# Side-chain substitutions in a nanobody against a MoaF-like protein

The target is a MoaF-like domain-containing protein from Bacteroidota, and the sequence used may be just one domain of it. The site combines several β-strands with neighbouring glycine-rich loops.

Target sequence: MKNSLTGKTFLADLGAFKSELFFESENSLVFKIVDGGGPGEQGHTEKVQITISQVRPQVYMVAWKEATGATVTHIEDHENGILYSNATLPDGSFYPMKGTIRIL

Starting nanobody (VHH): QVQLQESGGGLVQPGGSLRLSCAASGSISKFLSLGWYRQDPGKGRELVALIFFAGGTKYAGSVKGRFTISRDNAKNTVYLEMSSLKPEDTAVYYCNAKWGVDIDDIEEFWGQGTQVTVSS

This is the structural model for those sequences.
Amino acid sequence: MKNSLTGKTFLADLGAFKSELFFESENSLVFKIVDGGGPGEQGHTEKVQITISQVRPQVYMVAWKEATGATVTHIEDHENGILYSNATLPDGSFYPMKGTIRIL
Amino acid sequence: QVQLQESGGGLVQPGGSLRLSCAASGSISKFLSLGWYRQDPGKGRELVALIFFAGGTKYAGSVKGRFTISRDNAKNTVYLEMSSLKPEDTAVYYCNAKWGVDIDDIEEFWGQGTQVTVSS
């Protein structure tokens, strides 16, 4: 059973911001800020190396570090369209977030 | 209950500069976004600038390159540096903050507003 996320793009909506998540490979992700959050201006795009684990069918834990030093851990429930995202910034500020995820 | 208080508004000539401040009654480090909106009489509020928790910014096209938003978490304050001011920038400026964990429970907070008037 392959990683069913590879090759697909998802819209993550966390209220304060939205991003597009393109799973480029089983170990890489390109995210694009389409509204709100993240470093830089709207449209910011960054490729990151990811660690991905299948927690259960259609539910994945995805984790990465961004160029700024921020770390992000997602629980992506693609069965129910629910996203949990924990962002920790380089200064230690911690942002637990819950929102939605859907395929584009 | 977080309260926001703007200051730094006033009368300035075209081409001039002002710095708006928005002081919060509590920590601003938890806010997902902080920003500034402005409003002419009889119109709705329009976005001027936002700063997001990770440091990203968003500006209205009409102010990009002239205004800069920033924040100082230690002072619980967000700033708007305004330069090259034009008569069109005349408005009441409102501080805005959004807070929450769950997308269905995001709270929005507004200040009382500060008047900026750009006139010769």

Numbering is sequential along each chain and follows no antibody scheme. All structures and binding effects here are inferred by computation, not observed in experiments.

The nanobody starts with CDR1 against target Y95, A16 and M97. CDR2 reaches target F17, Y95, M97 and the D35–G38 stretch, while CDR3 runs along target P96–G99 and touches D13–G15. Each variant changes the nanobody only and is compared with the running best, initially the starting design.

## Variant 1

The substitutions are S29->W/F53->I/I103->T. Binder S29 makes a backbone hydrogen bond to target Y95, F53 rests on target F17, Y95 and M97, and I103 lies over target D13–G15 and G99 while pairing backbones with target K98.

Predicted binding is much weaker, and no reliable pose emerges. Shrinking two hydrophobic side chains may cost too much packing, though the added tryptophan could also contribute.

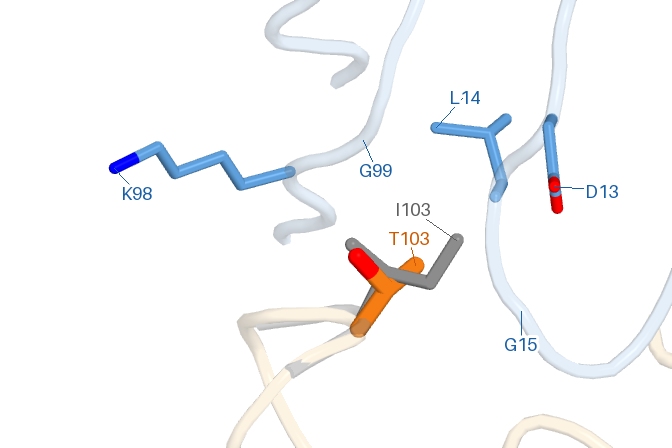
I103->T beside target D13, L14, G15, K98 and G99, with the old side chain gray, the new one orange and target residues blue. Only one of the repeated predictions is pictured each time, with dashes for its possible hydrogen bonds; the text goes by what most predictions agree on, which may be fewer bonds.

## Variant 2

F52->W/F53->L/K58->R alters CDR2 alone. Binder F52 lies against target G36 and G37, F53 meets the target's F17/Y95/M97 patch, and K58 forms a salt bridge with target D35.

The combination is predicted to be strongly deleterious, with the complex too uncertain to interpret. Each substitution conserves general chemistry, so shape may matter here: leucine, for instance, lacks phenylalanine's flat face.

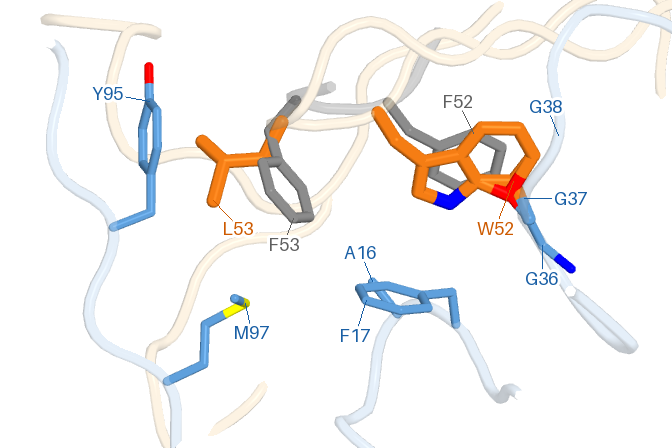
F53->L and F52->W near target A16, F17, G36–G38, Y95 and M97.

## Variant 3

Next is L32->S/G56->H/I103->V. Binder L32 contacts target A16 and M97, G56 grazes target G38 and G40, and I103 sits alongside target G99.

Predicted binding is weaker, and the nanobody cannot be placed confidently. Both serine and valine remove nonpolar surface, a plausible cost, and histidine may restrict the backbone where glycine was.

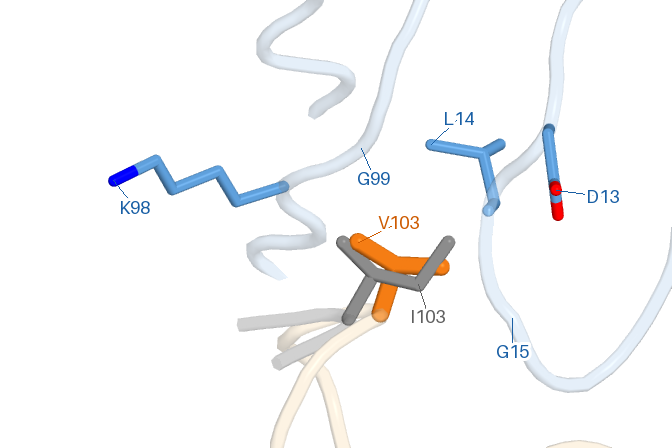
I103->V with target D13–G15, K98 and G99.

## Variant 4

In S33->Q/F52->D/D104->N, only binder F52 has steady contacts to begin with, on target G36 and G37.

This set is predicted to be highly deleterious and yields no trustworthy pose. My main suspect is position 52, where a ring suited to lying on exposed glycine backbone becomes a short acid close to target D35.

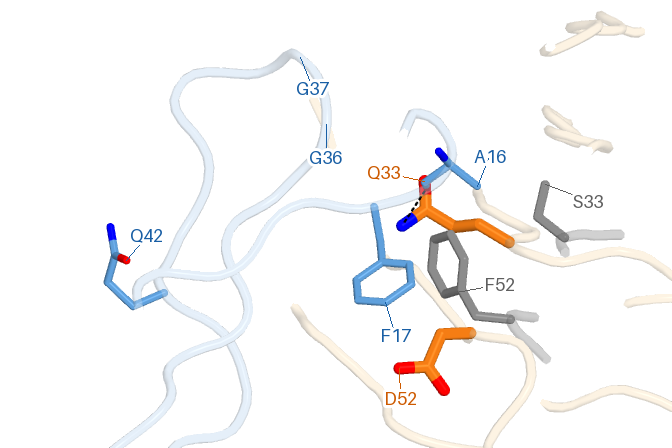
F52->D and S33->Q near target A16, F17, G36, G37 and Q42.

## Variant 5

S29->F/T57->L/I103->Q replaces the binder serine bonded to target Y95, a threonine that skims target G40–Q42, and the isoleucine over target D13–G15.

Predicted binding is far weaker, again without a dependable structure. Glutamine may pack less well than isoleucine, but an aromatic residue at binder position 29, as in variant 1, is another candidate.

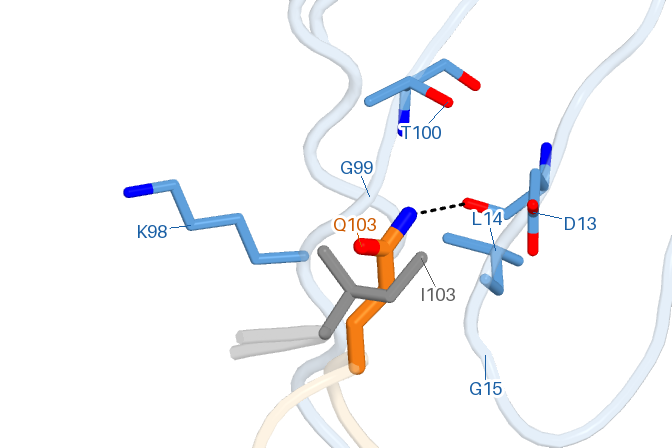
I103->Q with target D13–G15 and K98–T100.

## Variant 6

F53->W/A54->I/D102->W enlarges three binder side chains. F53 occupies the patch around target M97, A54 touches target G38, and D102 both lies against and salt-bridges target K98.

The added bulk is predicted to be very deleterious, and the binding mode is unresolved. Crowding and the loss of a charge pair are both reasonable explanations.

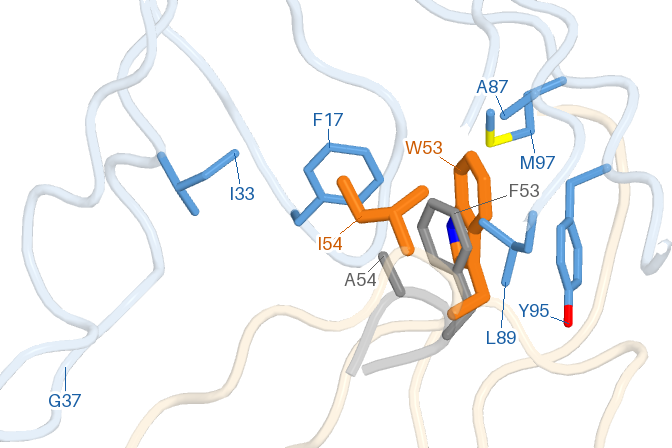
F53->W and A54->I among target F17, I33, G37, A87, L89, Y95 and M97.

## Variant 7

The next set is S29->R/S33->T/A54->F. Binder S29 has its backbone bond to target Y95, S33 has no consistent partner, and A54 touches target G38.

Predicted binding is stronger, and this becomes the running best. Binder R29 keeps the backbone bond and adds a salt bridge to target D91, T33 meets target A16, and F54 reaches target I33. The new ring plausibly covers hydrophobic surface beyond alanine's reach, but all three gain contacts, so none earns sole credit.

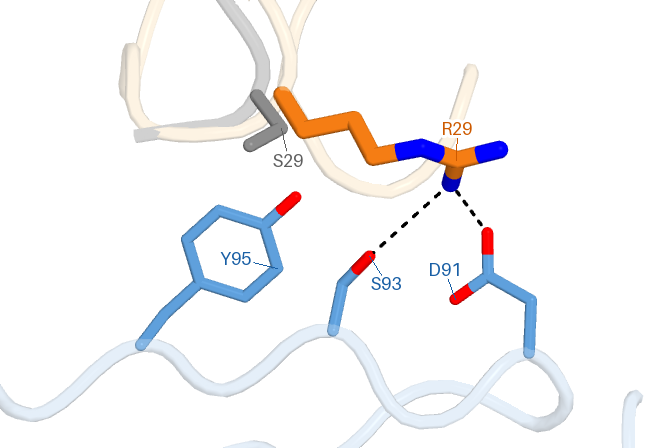
S29->R beside target D91, S93 and Y95.

## Variant 8

F52->Q/F54->Y/D102->S acts on binder F52, now against target F17 and G36, on F54 at target I33, and on D102, the partner of target K98.

Predicted binding is much weaker, with no credible pose. Losing a ring and a salt bridge together could explain it, and tyrosine's hydroxyl may be awkward in nonpolar surroundings.

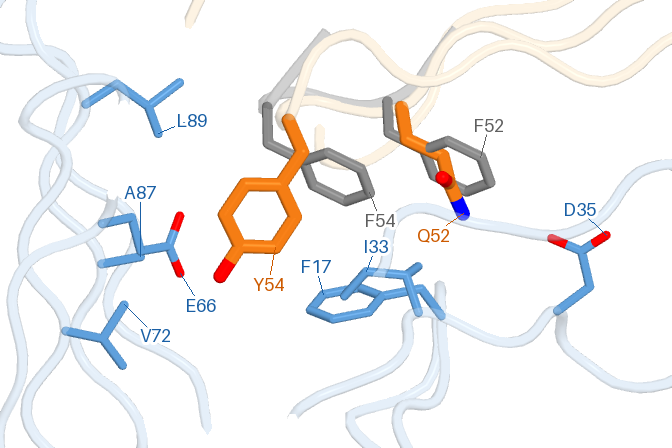
F54->Y and F52->Q near target F17, I33, D35, E66, V72, A87 and L89.

## Variant 9

With R29->K/F31->S/T57->S, the outgoing binder residues are R29, bonded to target D91 and Y95, F31, which brushes target Y95, and T57, which has no steady contact.

The change is predicted to be deleterious. Binder K29 keeps only the backbone bond, and neither serine engages the target. Binder D102 also loses its salt bridge to target K98, while the nanobody's own K98 gains contact with target A16. The two lost charge pairs may account for the decline.

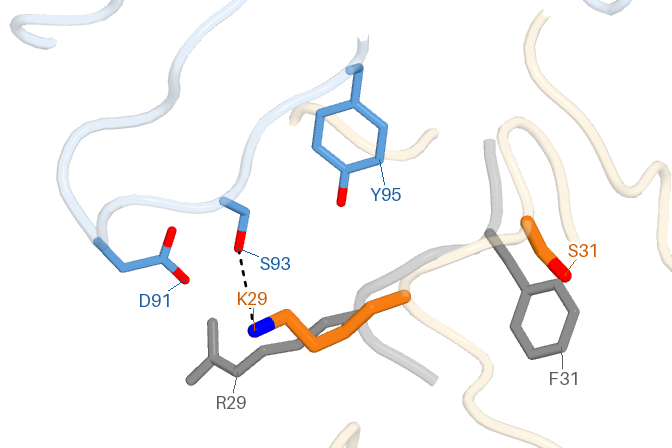
R29->K and F31->S with target D91, S93 and Y95.

## Variant 10

R29->D/T57->H/I103->K reverses the charge of the binder arginine facing target D91, changes the uninvolved T57, and replaces the isoleucine over target D13–G15 and G99.

This combination is predicted to be beneficial and takes over as the running best. Binder K103 preserves isoleucine's contacts and backbone pairing, extends to target T100, and forms a salt bridge with target D13. Lysine seems well suited, with a hydrocarbon stem for packing and a charged tip for the acid, though its effect is not isolated.

Binder H57 only skims the target's glycine loop, and D29 retains the backbone bond. The gain comes despite losing the bridge to target D91 and a contact between binder L32 and target Y95.

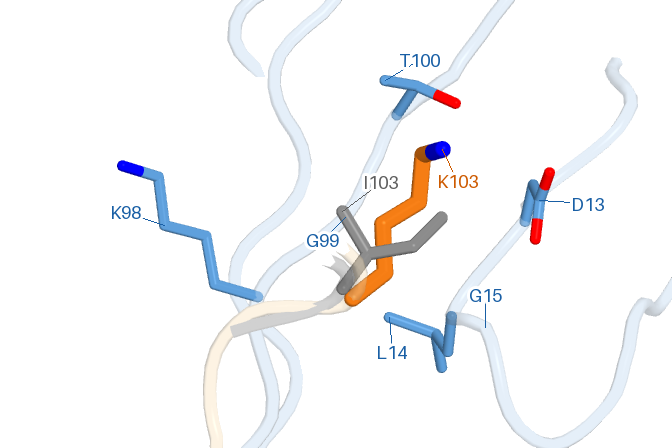
I103->K against target D13–G15 and K98–T100.

## Variant 11

In D29->E/L32->I/G56->L, binder D29 starts out bonded to target Y95, L32 spans target A16 and M97, and G56 lightly touches target G37 and G38.

Predicted binding is weaker. Binder E29 keeps the backbone bond and L56 gains target I33 and H44, but I32 no longer reaches target M97. Isoleucine's earlier branch point may fit less well, or position 56 may need glycine's flexibility. Variant 3 changed both positions too, so they remain entangled.

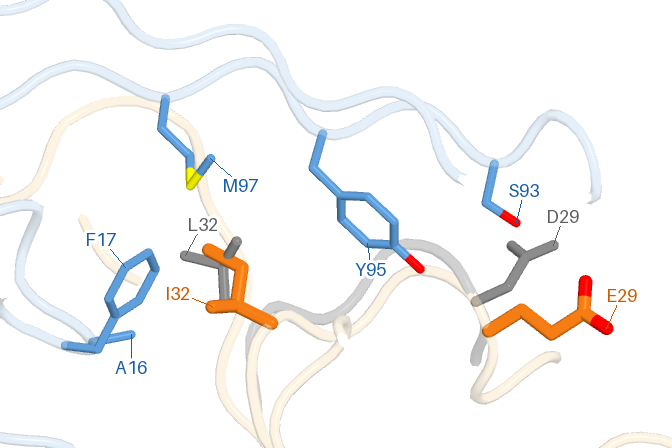
L32->I and D29->E near target A16, F17, S93, Y95 and M97.

## Variant 12

V101->Q/D102->R/K103->R rewrites the CDR3 contact segment. Binder V101 rests on target P96 and M97, D102 and K103 form salt bridges with target K98 and D13 respectively, and both V101 and K103 pair backbones with target K98.

Predicted binding is far weaker, and the pose shifts. Binder Q101 and R102 have no steady contacts. R103 moves to target Y84 and P96–K98, hydrogen-bonding to target N86 and the M97 backbone. Contacts gained by binder T33 and K58, with target A16 and D35, apparently cannot offset the lost strand pairing. Repulsion between binder R102 and target K98 may help drive the shift.

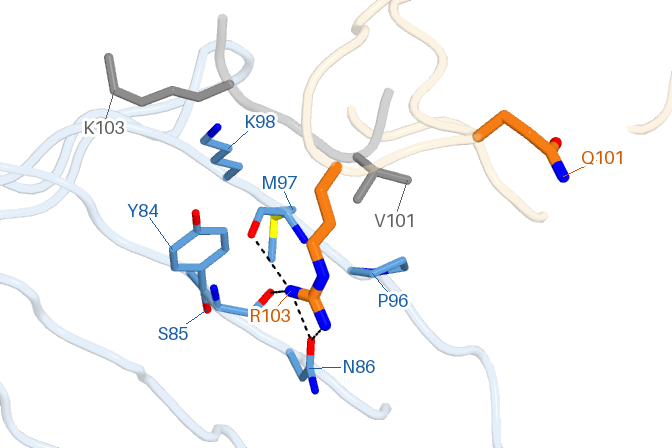
K103->R and V101->Q, with the old binder overlaid on the new pose, near target Y84–N86 and P96–K98.

## Variant 13

V101->W/D102->E/K103->N changes the same binder segment, which runs along target P96–G99 and bridges to target K98 and D13.

It is predicted to be severely deleterious, leaving no convincing pose. Glutamate conserves the charge, but tryptophan may crowd the paired backbones, and asparagine lacks lysine's length and charge.

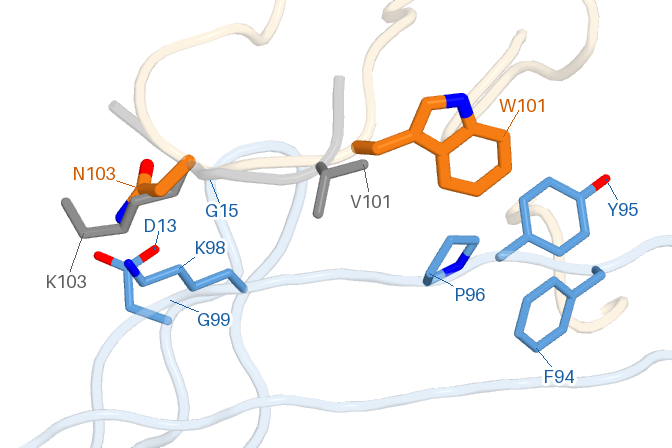
K103->N and V101->W near target D13, G15, F94–P96, K98 and G99.

## Variant 14

F52->N/H57->T/K103->I replaces the binder ring on target F17 and G36, the histidine skimming the glycine loop, and the lysine bridging to target D13.

Predicted binding is much weaker. Binder N52 and T57 hydrogen-bond to the backbone of target G36 and G38 respectively, and T33 regains target A16. Binder I103 keeps the strand pairing but cannot form the salt bridge. Since T57 and I103 were both present in earlier running bests, losing the ring probably adds to that cost.

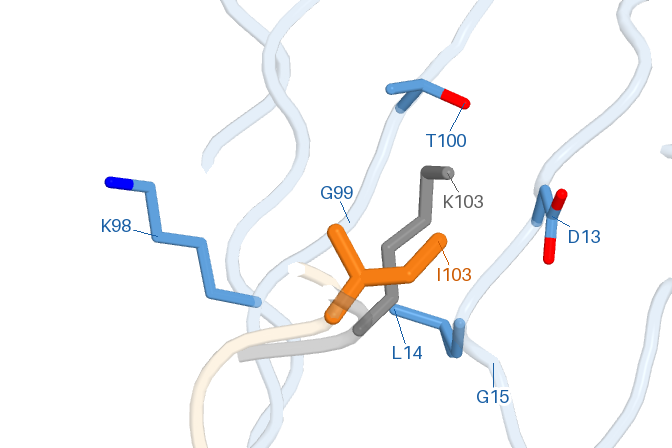
K103->I with target D13–G15 and K98–T100.

## Variant 15

D29->L/F52->Y/H57->T revisits the binder's backbone bond to target Y95, its ring on target F17 and G36, and its light contact with the glycine loop.

The set is predicted to be about neutral, so the running best stands. Binder L29 keeps the backbone bond, Y52 touches target F17 and hydrogen-bonds to target D35, and T57 has no steady contact. Binder L32 regains target Y95, while D102 and K103 lose packing with target K98 and G15 respectively. Barring compensation, this suggests that D29 and H57 matter little and that tyrosine can substitute at 52.

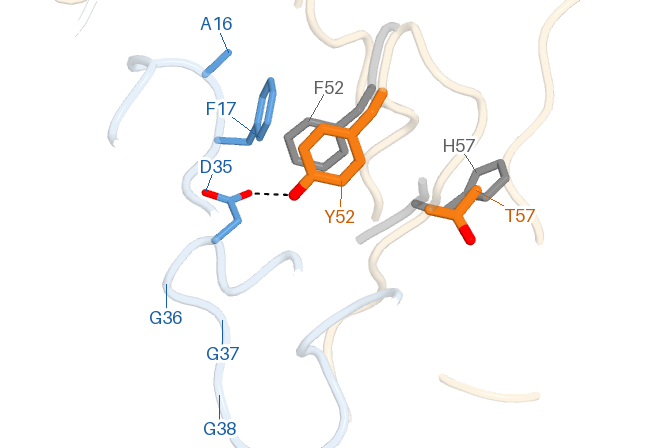
F52->Y and H57->T near target A16, F17 and D35–G38.

## Variant 16

K30->V/F53->G/H57->N changes two marginal binder contacts, K30 at target Y95 and H57 at the glycine loop, along with F53, now nestled among target F17, A87, L89, Y95 and M97.

Predicted binding is far weaker. Binder V30 still grazes target Y95, N57 makes no steady contact, and G53 has only a backbone bond to target Y95. Binder F54 gains target Y95, but F52 loses target F17. Emptying the hydrophobic patch is the likeliest cause.

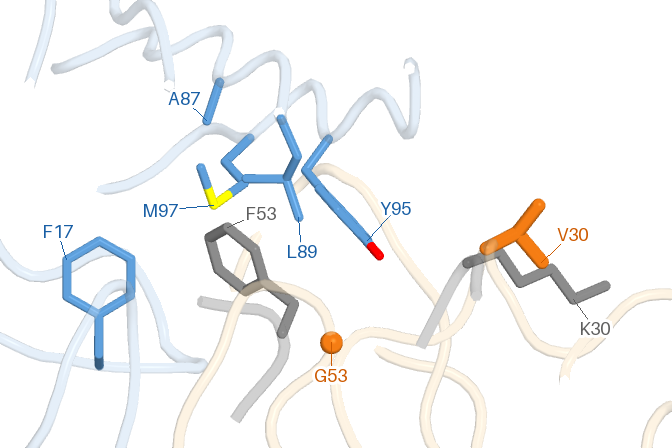
F53->G and K30->V among target F17, A87, L89, Y95 and M97.

## What the predictions favor

The best design overall is variant 10, carrying S29->D/S33->T/A54->F/T57->H/I103->K relative to the start. Its predicted binding is much stronger than the starting design's, with moderate confidence in the modelled interface.

Final sequence: QVQLQESGGGLVQPGGSLRLSCAASGSIDKFLTLGWYRQDPGKGRELVALIFFFGGHKYAGSVKGRFTISRDNAKNTVYLEMSSLKPEDTAVYYCNAKWGVDKDDIEEFWGQGTQVTVSS

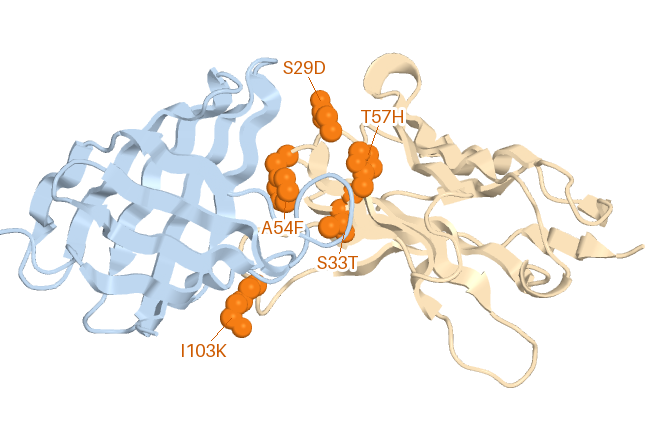
The final complex, with the target pale blue, the binder pale orange and side chains that differ from the start as orange spheres.

Because substitutions always came in groups, these preferences are inferences. The predictions favor an aromatic CDR2: F53 in the target's F17/A87/L89/Y95/M97 patch, phenylalanine or tyrosine at 52, and F54 against target F17 and I33. Nearby, the design keeps binder L32 on target A16 and M97, and binder K58 paired with target D35.

In CDR3, they favor backbone pairing with target K98, supported by a compact V101, an acidic D102 facing that lysine, and K103 reaching target D13. Binder position 29 bonds through its backbone and accepts varied side chains, although both aromatic replacements occurred in variants with much weaker predicted binding.

The predictions argue against replacing F53, putting small polar residues or tryptophan at 52, shortening the side chain at 103, or trading the CDR3 backbone pairing and salt bridges for contacts elsewhere.